# Mutating an Antibody Fv Against a Vibrio HEPN Domain Protein

The target is the pEK499-p136 HEPN domain-containing protein from Vibrio.

Target sequence: MDSEGMEALAVSKSNVSTIVWATLCLEQKMERVLTDFFFGKFCGFDPKRHLFEKELLESSAMQFSFKKKLVQKVCVEHQGLSGKKSSKLQGALKRVMEVRNAFAHGQMTLDAKDGVVLNFYSGEHKKFRLNEKFWLNVEADFQTAEELLSEIIT

Starting Fv, numbered sequentially along each chain: VH: EVQLVQSGAEVKKPGESLKISCKGSGYSLTSPFFGWVRQMPGKGLEWMGDIFLYNSATTYSEKFKVQVTISADKSISTAYLQWSSLKASDTAMYYCARAKGGFHYGSGPILAYWGQGTLVTVSS VL: DIVMTQTPLSLSVTPGQPASISCRSSQSLVNSDGNSNLHWYLQKPGQSPQLLIYKVSNRLSGVPDRFSGSGSGTDFTLKISRVEAEDVGVYYCSQRRGLPATFGQGTKVEIK

Predicted starting complex, target first:
Amino acid sequence: MDSEGMEALAVSKSNVSTIVWATLCLEQKMERVLTDFFFGKFCGFDPKRHLFEKELLESSAMQFSFKKKLVQKVCVEHQGLSGKKSSKLQGALKRVMEVRNAFAHGQMTLDAKDGVVLNFYSGEHKKFRLNEKFWLNVEADFQTAEELLSEIIT
Amino acid sequence: EVQLVQSGAEVKKPGESLKISCKGSGYSLTSPFFGWVRQMPGKGLEWMGDIFLYNSATTYSEKFKVQVTISADKSISTAYLQWSSLKASDTAMYYCARAKGGFHYGSGPILAYWGQGTLVTVSS
Amino acid sequence: DIVMTQTPLSLSVTPGQPASISCRSSQSLVNSDGNSNLHWYLQKPGQSPQLLIYKVSNRLSGVPDRFSGSGSGTDFTLKISRVEAEDVGVYYCSQRRGLPATFGQGTKVEIK
Repeated sequence: MDSEGMEALAVSKSNVSTIVWATLCLEQKMERVLTDFFFGKFCGFDPKRHLFEKELLESSAMQFSFKKKLVQKVCVEHQGLSGKKSSKLQGALKRVMEVRNAFAHGQMTLDAKDGVVLNFYSGEHKKFRLNEKFWLNVEADFQTAEELLSEIIT
Repeated sequence: EVQLVQSGAEVKKPGESLKISCKGSGYSLTSPFFGWVRQMPGKGLEWMGDIFLYNSATTYSEKFKVQVTISADKSISTAYLQWSSLKASDTAMYYCARAKGGFHYGSGPILAYWGQGTLVTVSS
Repeated sequence: DIVMTQTPLSLSVTPGQPASISCRSSQSLVNSDGNSNLHWYLQKPGQSPQLLIYKVSNRLSGVPDRFSGSGSGTDFTLKISRVEAEDVGVYYCSQRRGLPATFGQGTKVEIK
């Protein structure tokens, strides 16, 4: 592996750290949408809200995908997104989750032909070529999800 | 809009310590890098290093690696540049910069948004 | 270290006329995906540096289209099609292909 390939691999690993952090931020925004729906935005301290946040939302049993599904149901019921925007949010969150999961379970390698590649299993063997287009698409999905979740919260 | 606000000008004596700050505002989930750049009086720009806000991983120019410490507090989106013992030759303008939004591919961050600068004067 | 050499170091331009600044790197700036990691900055008098162009030819949002960048490998050019009074300052090329990141010496652009 030459020095250029090693540098590209190191940059890709830094981007994975960014994915982890950005995904946590999106998850926290989803949690805020859910708590605001059930308890209102300005309820002050409420033992039921505190229990909900600490024991359900923050538990390891409450996964990103389940929070995404609940947010969708909240949007259908009456939280300030149009059906088109709600569908766009769900698509972005799904792709963010898929990318996060691929990096959590996959293995990055340097391929002579394809550059840095993430190899992973998701029903079948798959790979992502970690090139400029891949990273631009991931960035767009994070930006879309963040903007639409923030619209709901405000 | 992305905004970077640096701490105010400093006048110090040789041997004193100093920590200057750069606070970012405006959300960018995918652009967590802060960089530091020195400009000595009447001179050009010198890259000192950068820091990945989320895990505090730093990359230093070898010239500055033992002279300064770069750190961050991610809870308040702030990067720091710190000297344990200033020298007269540390007199300069110090800029922080934040990388252009987006994931990086190929090589390192592209410093797109710059603070106003912090003038550090070290004289006896 | 990758040395970045700018020419000219000083440029005096009649308003409305074109200007051209050359930047040469001591090593290739091409990364593994074929892009060159060469960037252009402007530091106006009394101001912080501002990014104009990244990766050779991409204008940052808000940068006027009279600025254009070209080149590859080791030879790069910044062009201003019609210099205006607000374009006065020192222009720097920069690379982050290798460590440390480095800047050219700067090209001071003035209006005649």

All structures and binding outcomes described here are computed predictions, not measurements.

## Heavy-chain Y54H

The predicted effect of Y54H on binding is detrimental. In the starting design, the first incumbent, this CDR-H2 tyrosine rests against target T18 and W21. The smaller, more polar histidine may cover that surface less well, although the mutant cannot be placed reliably enough to tell.

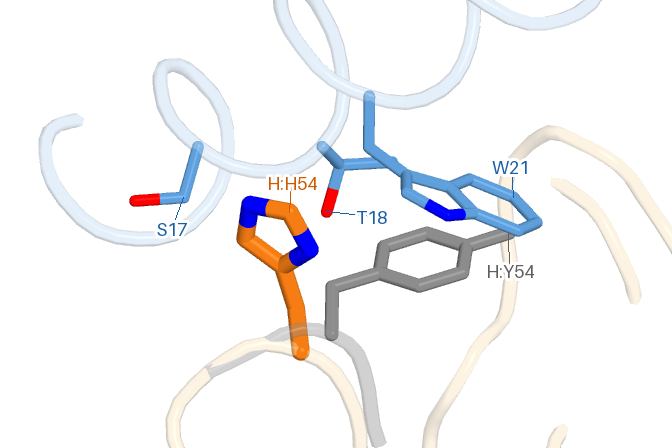
Heavy-chain Y54H near target S17, T18 and W21, with the old side chain gray, the new one orange and target residues blue. The close-ups each come from a single predicted structure, whose polar contacts are dashed; the description keeps to bonds found in a majority of the models.

## Heavy-chain P32H and F103N, light-chain R97Y

Of the incumbent and this mutant, the better predicted binder is the incumbent. There, heavy-chain F103 in CDR-H3 nestles among target N15, T18, I19, W135, V138, E139 and F142, while heavy-chain P32 grazes T18. Light-chain R97 forms salt bridges with target E4 and E7. The mutant's placement is uncertain, and losing either the ring or the charge could be responsible.

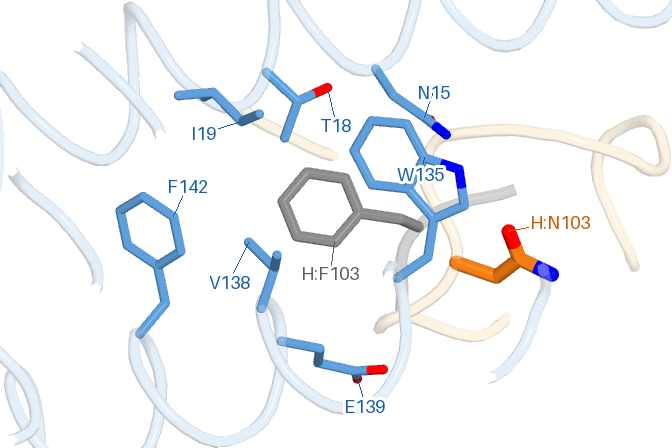
Heavy-chain F103N, overlaid on the incumbent's pose, with target N15, T18, I19, W135, V138, E139 and F142.

## Heavy-chain F33I and F103E, light-chain S32R

The predicted effect of these mutations is weaker binding. Heavy-chain F33 and light-chain S32 only brush target S14 and A8, respectively. F103E is therefore the main suspect, since it would put a negative charge among hydrophobic residues and beside target E139. No dependable pose emerges to confirm this.

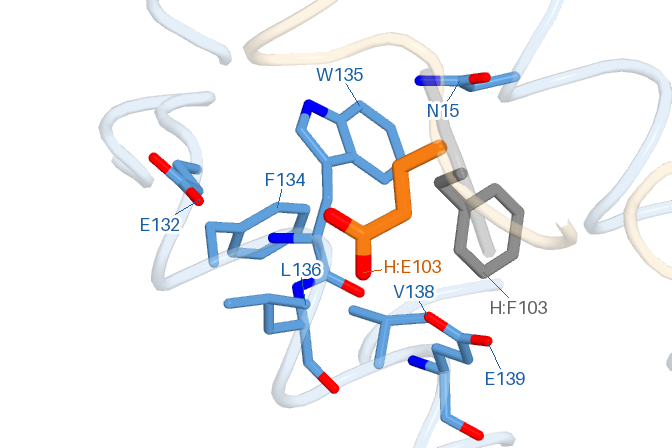
Heavy-chain F103E, overlaid on the incumbent's pose, with target N15, E132, F134, W135, L136, V138 and E139.

## Heavy-chain G102L

The computed verdict on G102L is that it greatly stabilizes binding. The CDR-H3 glycine offers only a backbone hydrogen bond to target E139. Leucine keeps that bond and adds packing against E139 and F142, probably burying nonpolar surface that glycine leaves open. Target F142 also exchanges its contact with heavy-chain T30 for one with heavy-chain L29. This mutant becomes the incumbent.

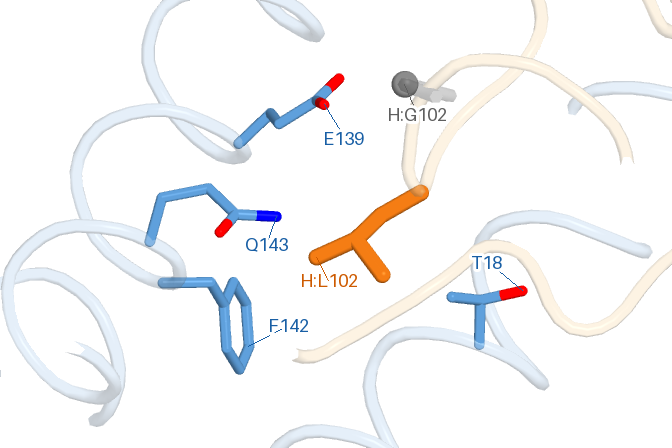
Heavy-chain G102L with target T18, E139, F142 and Q143.

## Heavy-chain S28N

S28N is predicted to make the antibody neither a tighter nor a looser binder. The CDR-H1 serine just reaches target E146, and asparagine finds no lasting partner, so little seems to be at stake here. The incumbent stays.

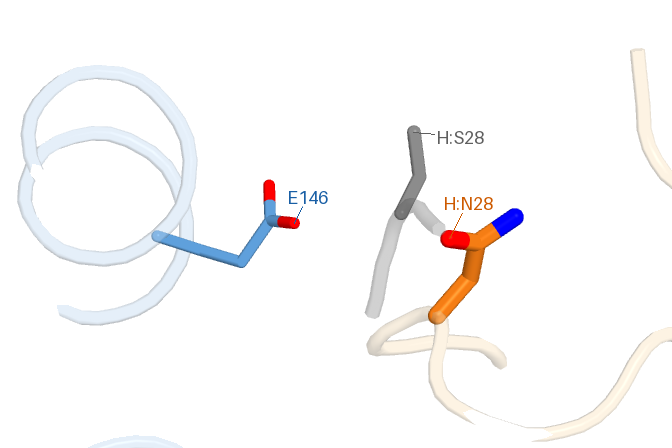
Heavy-chain S28N with target E146.

## Heavy-chain L29V, P32Q and L102N

This mutant is expected to bind far less tightly than the incumbent. Heavy-chain L29 lies against target C25, F142 and E146, and heavy-chain P32 against T18, but neither replacement holds a contact. Heavy-chain N102 adds a hydrogen bond to target E139 while letting go of F142. New contacts from heavy-chain Y27 and the F103 backbone apparently cannot repay the combined loss of packing.

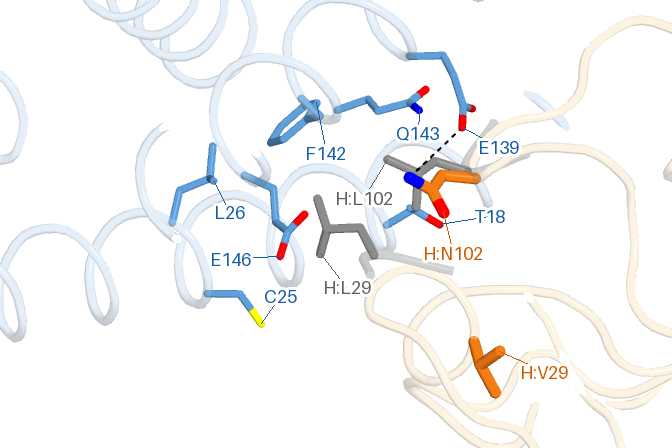
Heavy-chain L102N and L29V with target T18, C25, L26, E139, F142, Q143 and E146.

## Heavy-chain L29I, Y54F and S107Y

The modelled effect of these mutations on binding is favorable. Heavy-chain I29 gives up target F142 but keeps C25 and E146, reaches W21, A22 and L26, and makes a backbone hydrogen bond to E146. Heavy-chain F54 covers target S17, T18 and W21, where the incumbent's tyrosine meets only W21. Heavy-chain position 107 merely trades a glancing contact with target E7 for one with E132. The comparison cannot divide the credit, and all three mutations pass into the new incumbent.

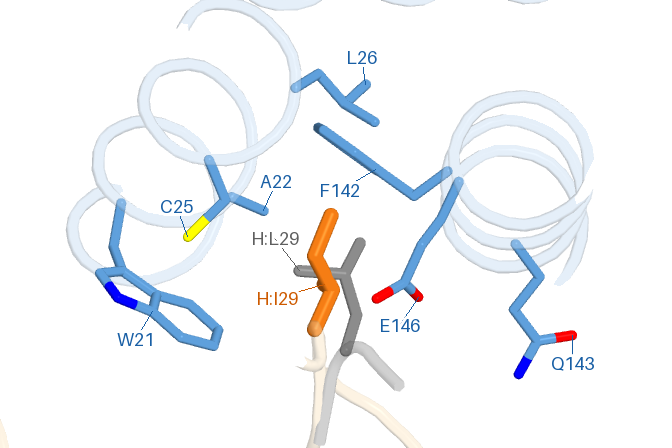
Heavy-chain L29I with target W21, A22, C25, L26, F142, Q143 and E146.

## Heavy-chain F54Y

Between the incumbent and this reversion, the predictions favor the incumbent. Tyrosine retains target W21 but loses S17 and T18. Heavy-chain I29 also loses its packing on target W21 and A22 and its bond to E146. Phenylalanine thus contributes in its own right, perhaps because an added hydroxyl shifts the ring and unsettles the neighboring loop.

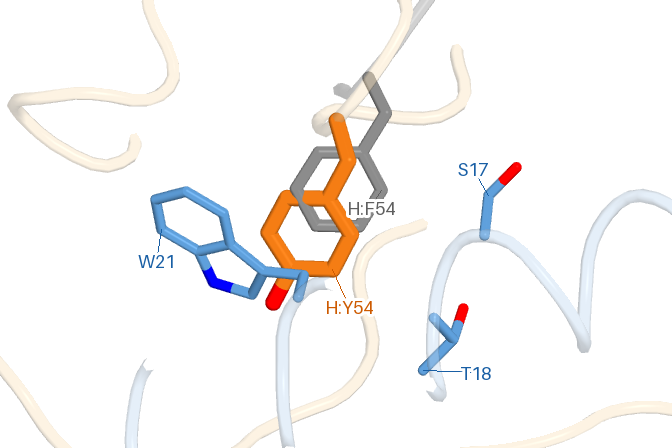
Heavy-chain F54Y with target S17, T18 and W21.

## Heavy-chain P32S, F54Y and F103L

The predicted result of this combination is much weaker binding. Heavy-chain S32 loses target T18, heavy-chain Y54 again holds only W21, and heavy-chain L103 falls short of I19 and F142. Heavy-chain F52 also leaves target S14 and S17. Fresh CDR-H1 contacts with target F142, Q143 and E146 do not compensate. The drop exceeds that of F54Y alone, suggesting a further cost from P32S, F103L or both.

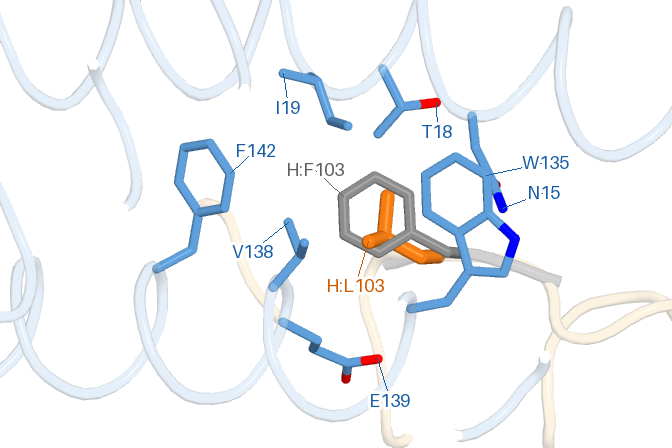
Heavy-chain F103L with target N15, T18, I19, W135, V138, E139 and F142.

## Heavy-chain Y105K

For Y105K, the predicted verdict is neutral. The CDR-H3 tyrosine hydrogen-bonds to target E132 and leans on E132 and W135. Lysine instead lies along E132 and L136 and forms a salt bridge with E139. One set of interactions seems to balance the other on this acidic surface, and the incumbent keeps its tyrosine.

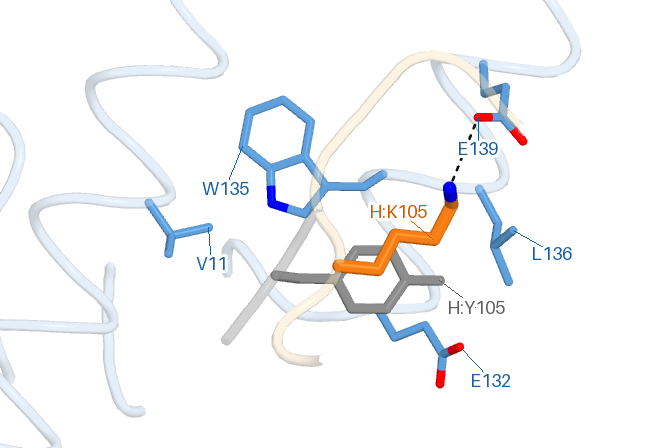
Heavy-chain Y105K with target V11, E132, W135, L136 and E139.

## Light-chain K55Y

K55Y is predicted to make the antibody a looser binder than the incumbent. The CDR-L2 lysine forms a salt bridge with target E132, whereas tyrosine makes no persistent contact. The hydrogen bond from light-chain N35 to E132 disappears too. The positive charge may be especially useful because acidic light-chain D33 sits close to the same glutamate.

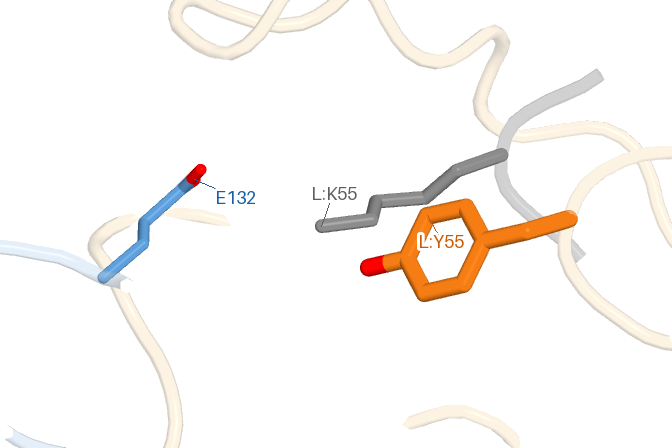
Light-chain K55Y with target E132.

## Heavy-chain Y27F, F54H and L102R

This mutant is expected to hold the target far less tightly than the incumbent does. Heavy-chain R102 gains salt bridges with target E139 and E146 and touches T18, but abandons F142. Heavy-chain H54 loses target S17, and heavy-chain F27 loses faint contacts with K29 and E146. Heavy-chain I29 also withdraws from target W21, A22 and C25. The new charge pairs seem a poor exchange for this packing, though no single mutation can be blamed.

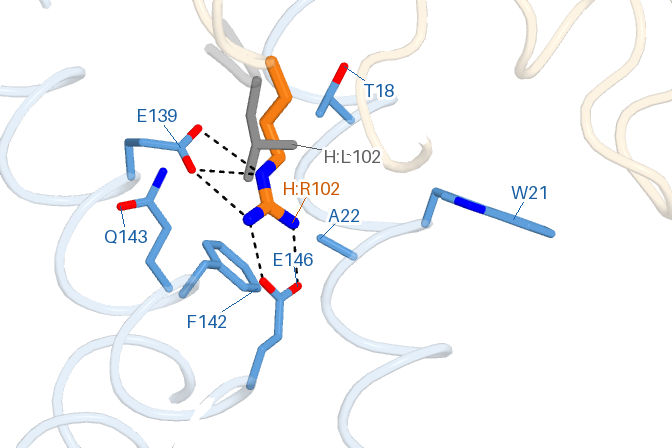
Heavy-chain L102R with target T18, W21, A22, E139, F142, Q143 and E146.

## Heavy-chain L102N

The computed effect of L102N alone is severely detrimental. Asparagine hydrogen-bonds to target E139 but lacks leucine's packing against E139 and F142, and heavy-chain I29 loses target A22, C25 and L26. Since asparagine and leucine are similar in size, nonpolar character is probably what this position rewards.

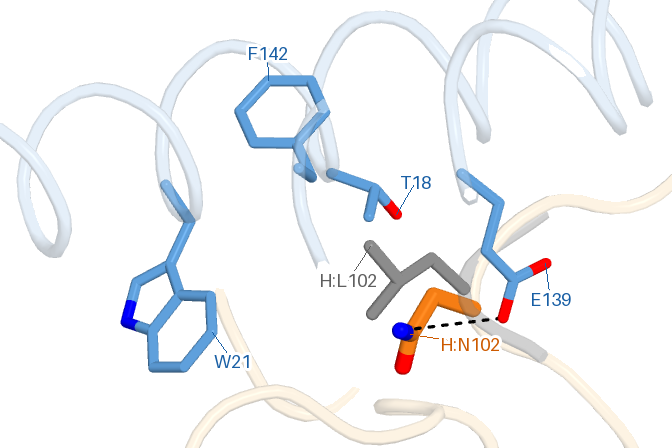
Heavy-chain L102N with target T18, W21, E139 and F142.

## Heavy-chain F54Q

Of the incumbent and the F54Q mutant, the better modelled binder is the incumbent. Glutamine keeps target W21 but releases S17 and T18, and a new contact between heavy-chain Y105 and target L136 does not make up the difference. As with tyrosine and histidine, a more polar side chain appears to suit this patch less well than phenylalanine.

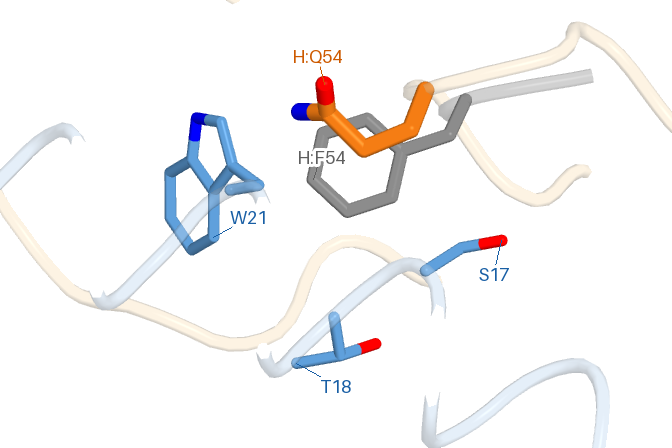
Heavy-chain F54Q with target S17, T18 and W21.

## Heavy-chain F103Y

The expected effect of F103Y is that binding becomes far weaker. Phenylalanine sits between helical stretches of the target, with I19 in one and W135, V138 and F142 in the other. That site may have neither room nor a hydrogen-bond partner for a hydroxyl, but the mutant yields no trustworthy pose, so its contacts cannot settle the cause.

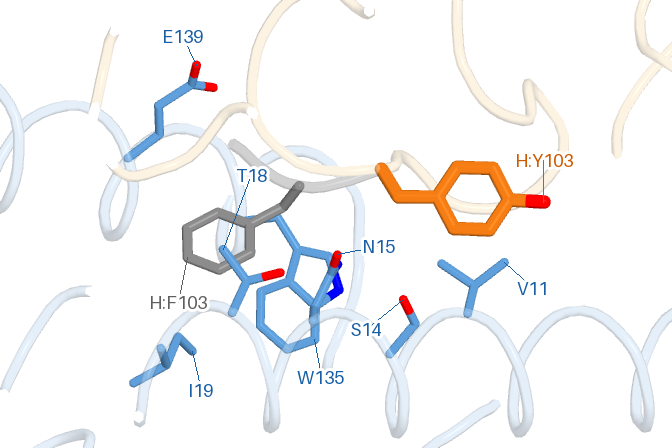
Heavy-chain F103Y with target V11, S14, N15, T18, I19, W135 and E139.

## The final design and the target's preferences

The best design carries heavy-chain L29I, Y54F, G102L and S107Y. It is predicted to bind far better than the starting Fv, with moderate confidence in the modelled interface.

Final sequence: VH: EVQLVQSGAEVKKPGESLKISCKGSGYSITSPFFGWVRQMPGKGLEWMGDIFLFNSATTYSEKFKVQVTISADKSISTAYLQWSSLKASDTAMYYCARAKGLFHYGYGPILAYWGQGTLVTVSS VL: DIVMTQTPLSLSVTPGQPASISCRSSQSLVNSDGNSNLHWYLQKPGQSPQLLIYKVSNRLSGVPDRFSGSGSGTDFTLKISRVEAEDVGVYYCSQRRGLPATFGQGTKVEIK

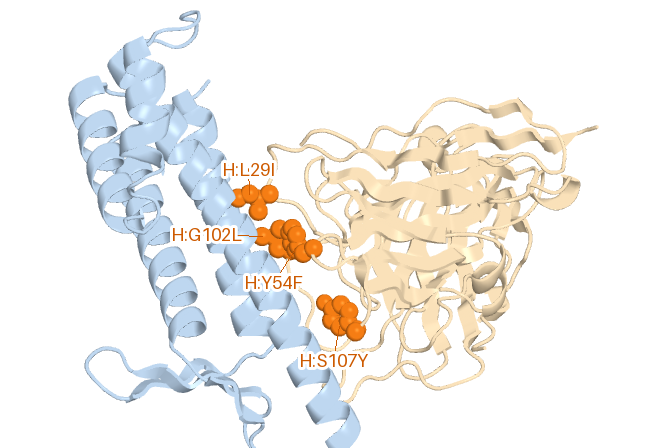
The final complex, with the target pale blue, the antibody pale orange and side chains that differ from the start as orange spheres.

The predictions favor closely fitted nonpolar side chains against the target's helices. On the heavy chain, that means phenylalanine at 103 among target I19, W135, V138 and F142, leucine at 102 against E139 and F142, and phenylalanine at 54 across S17, T18 and W21. Heavy-chain I29 and P32 extend this packing, although neither is tested alone.

Around the target's acidic residues, the predictions favor a positive charge at light-chain 55, facing E132, and accept either tyrosine or lysine at heavy-chain 105. They argue against adding a hydroxyl to heavy-chain F54 or F103, and against polar or charged replacements at heavy-chain 54, 102 and 103, even when these bring new hydrogen bonds or salt bridges.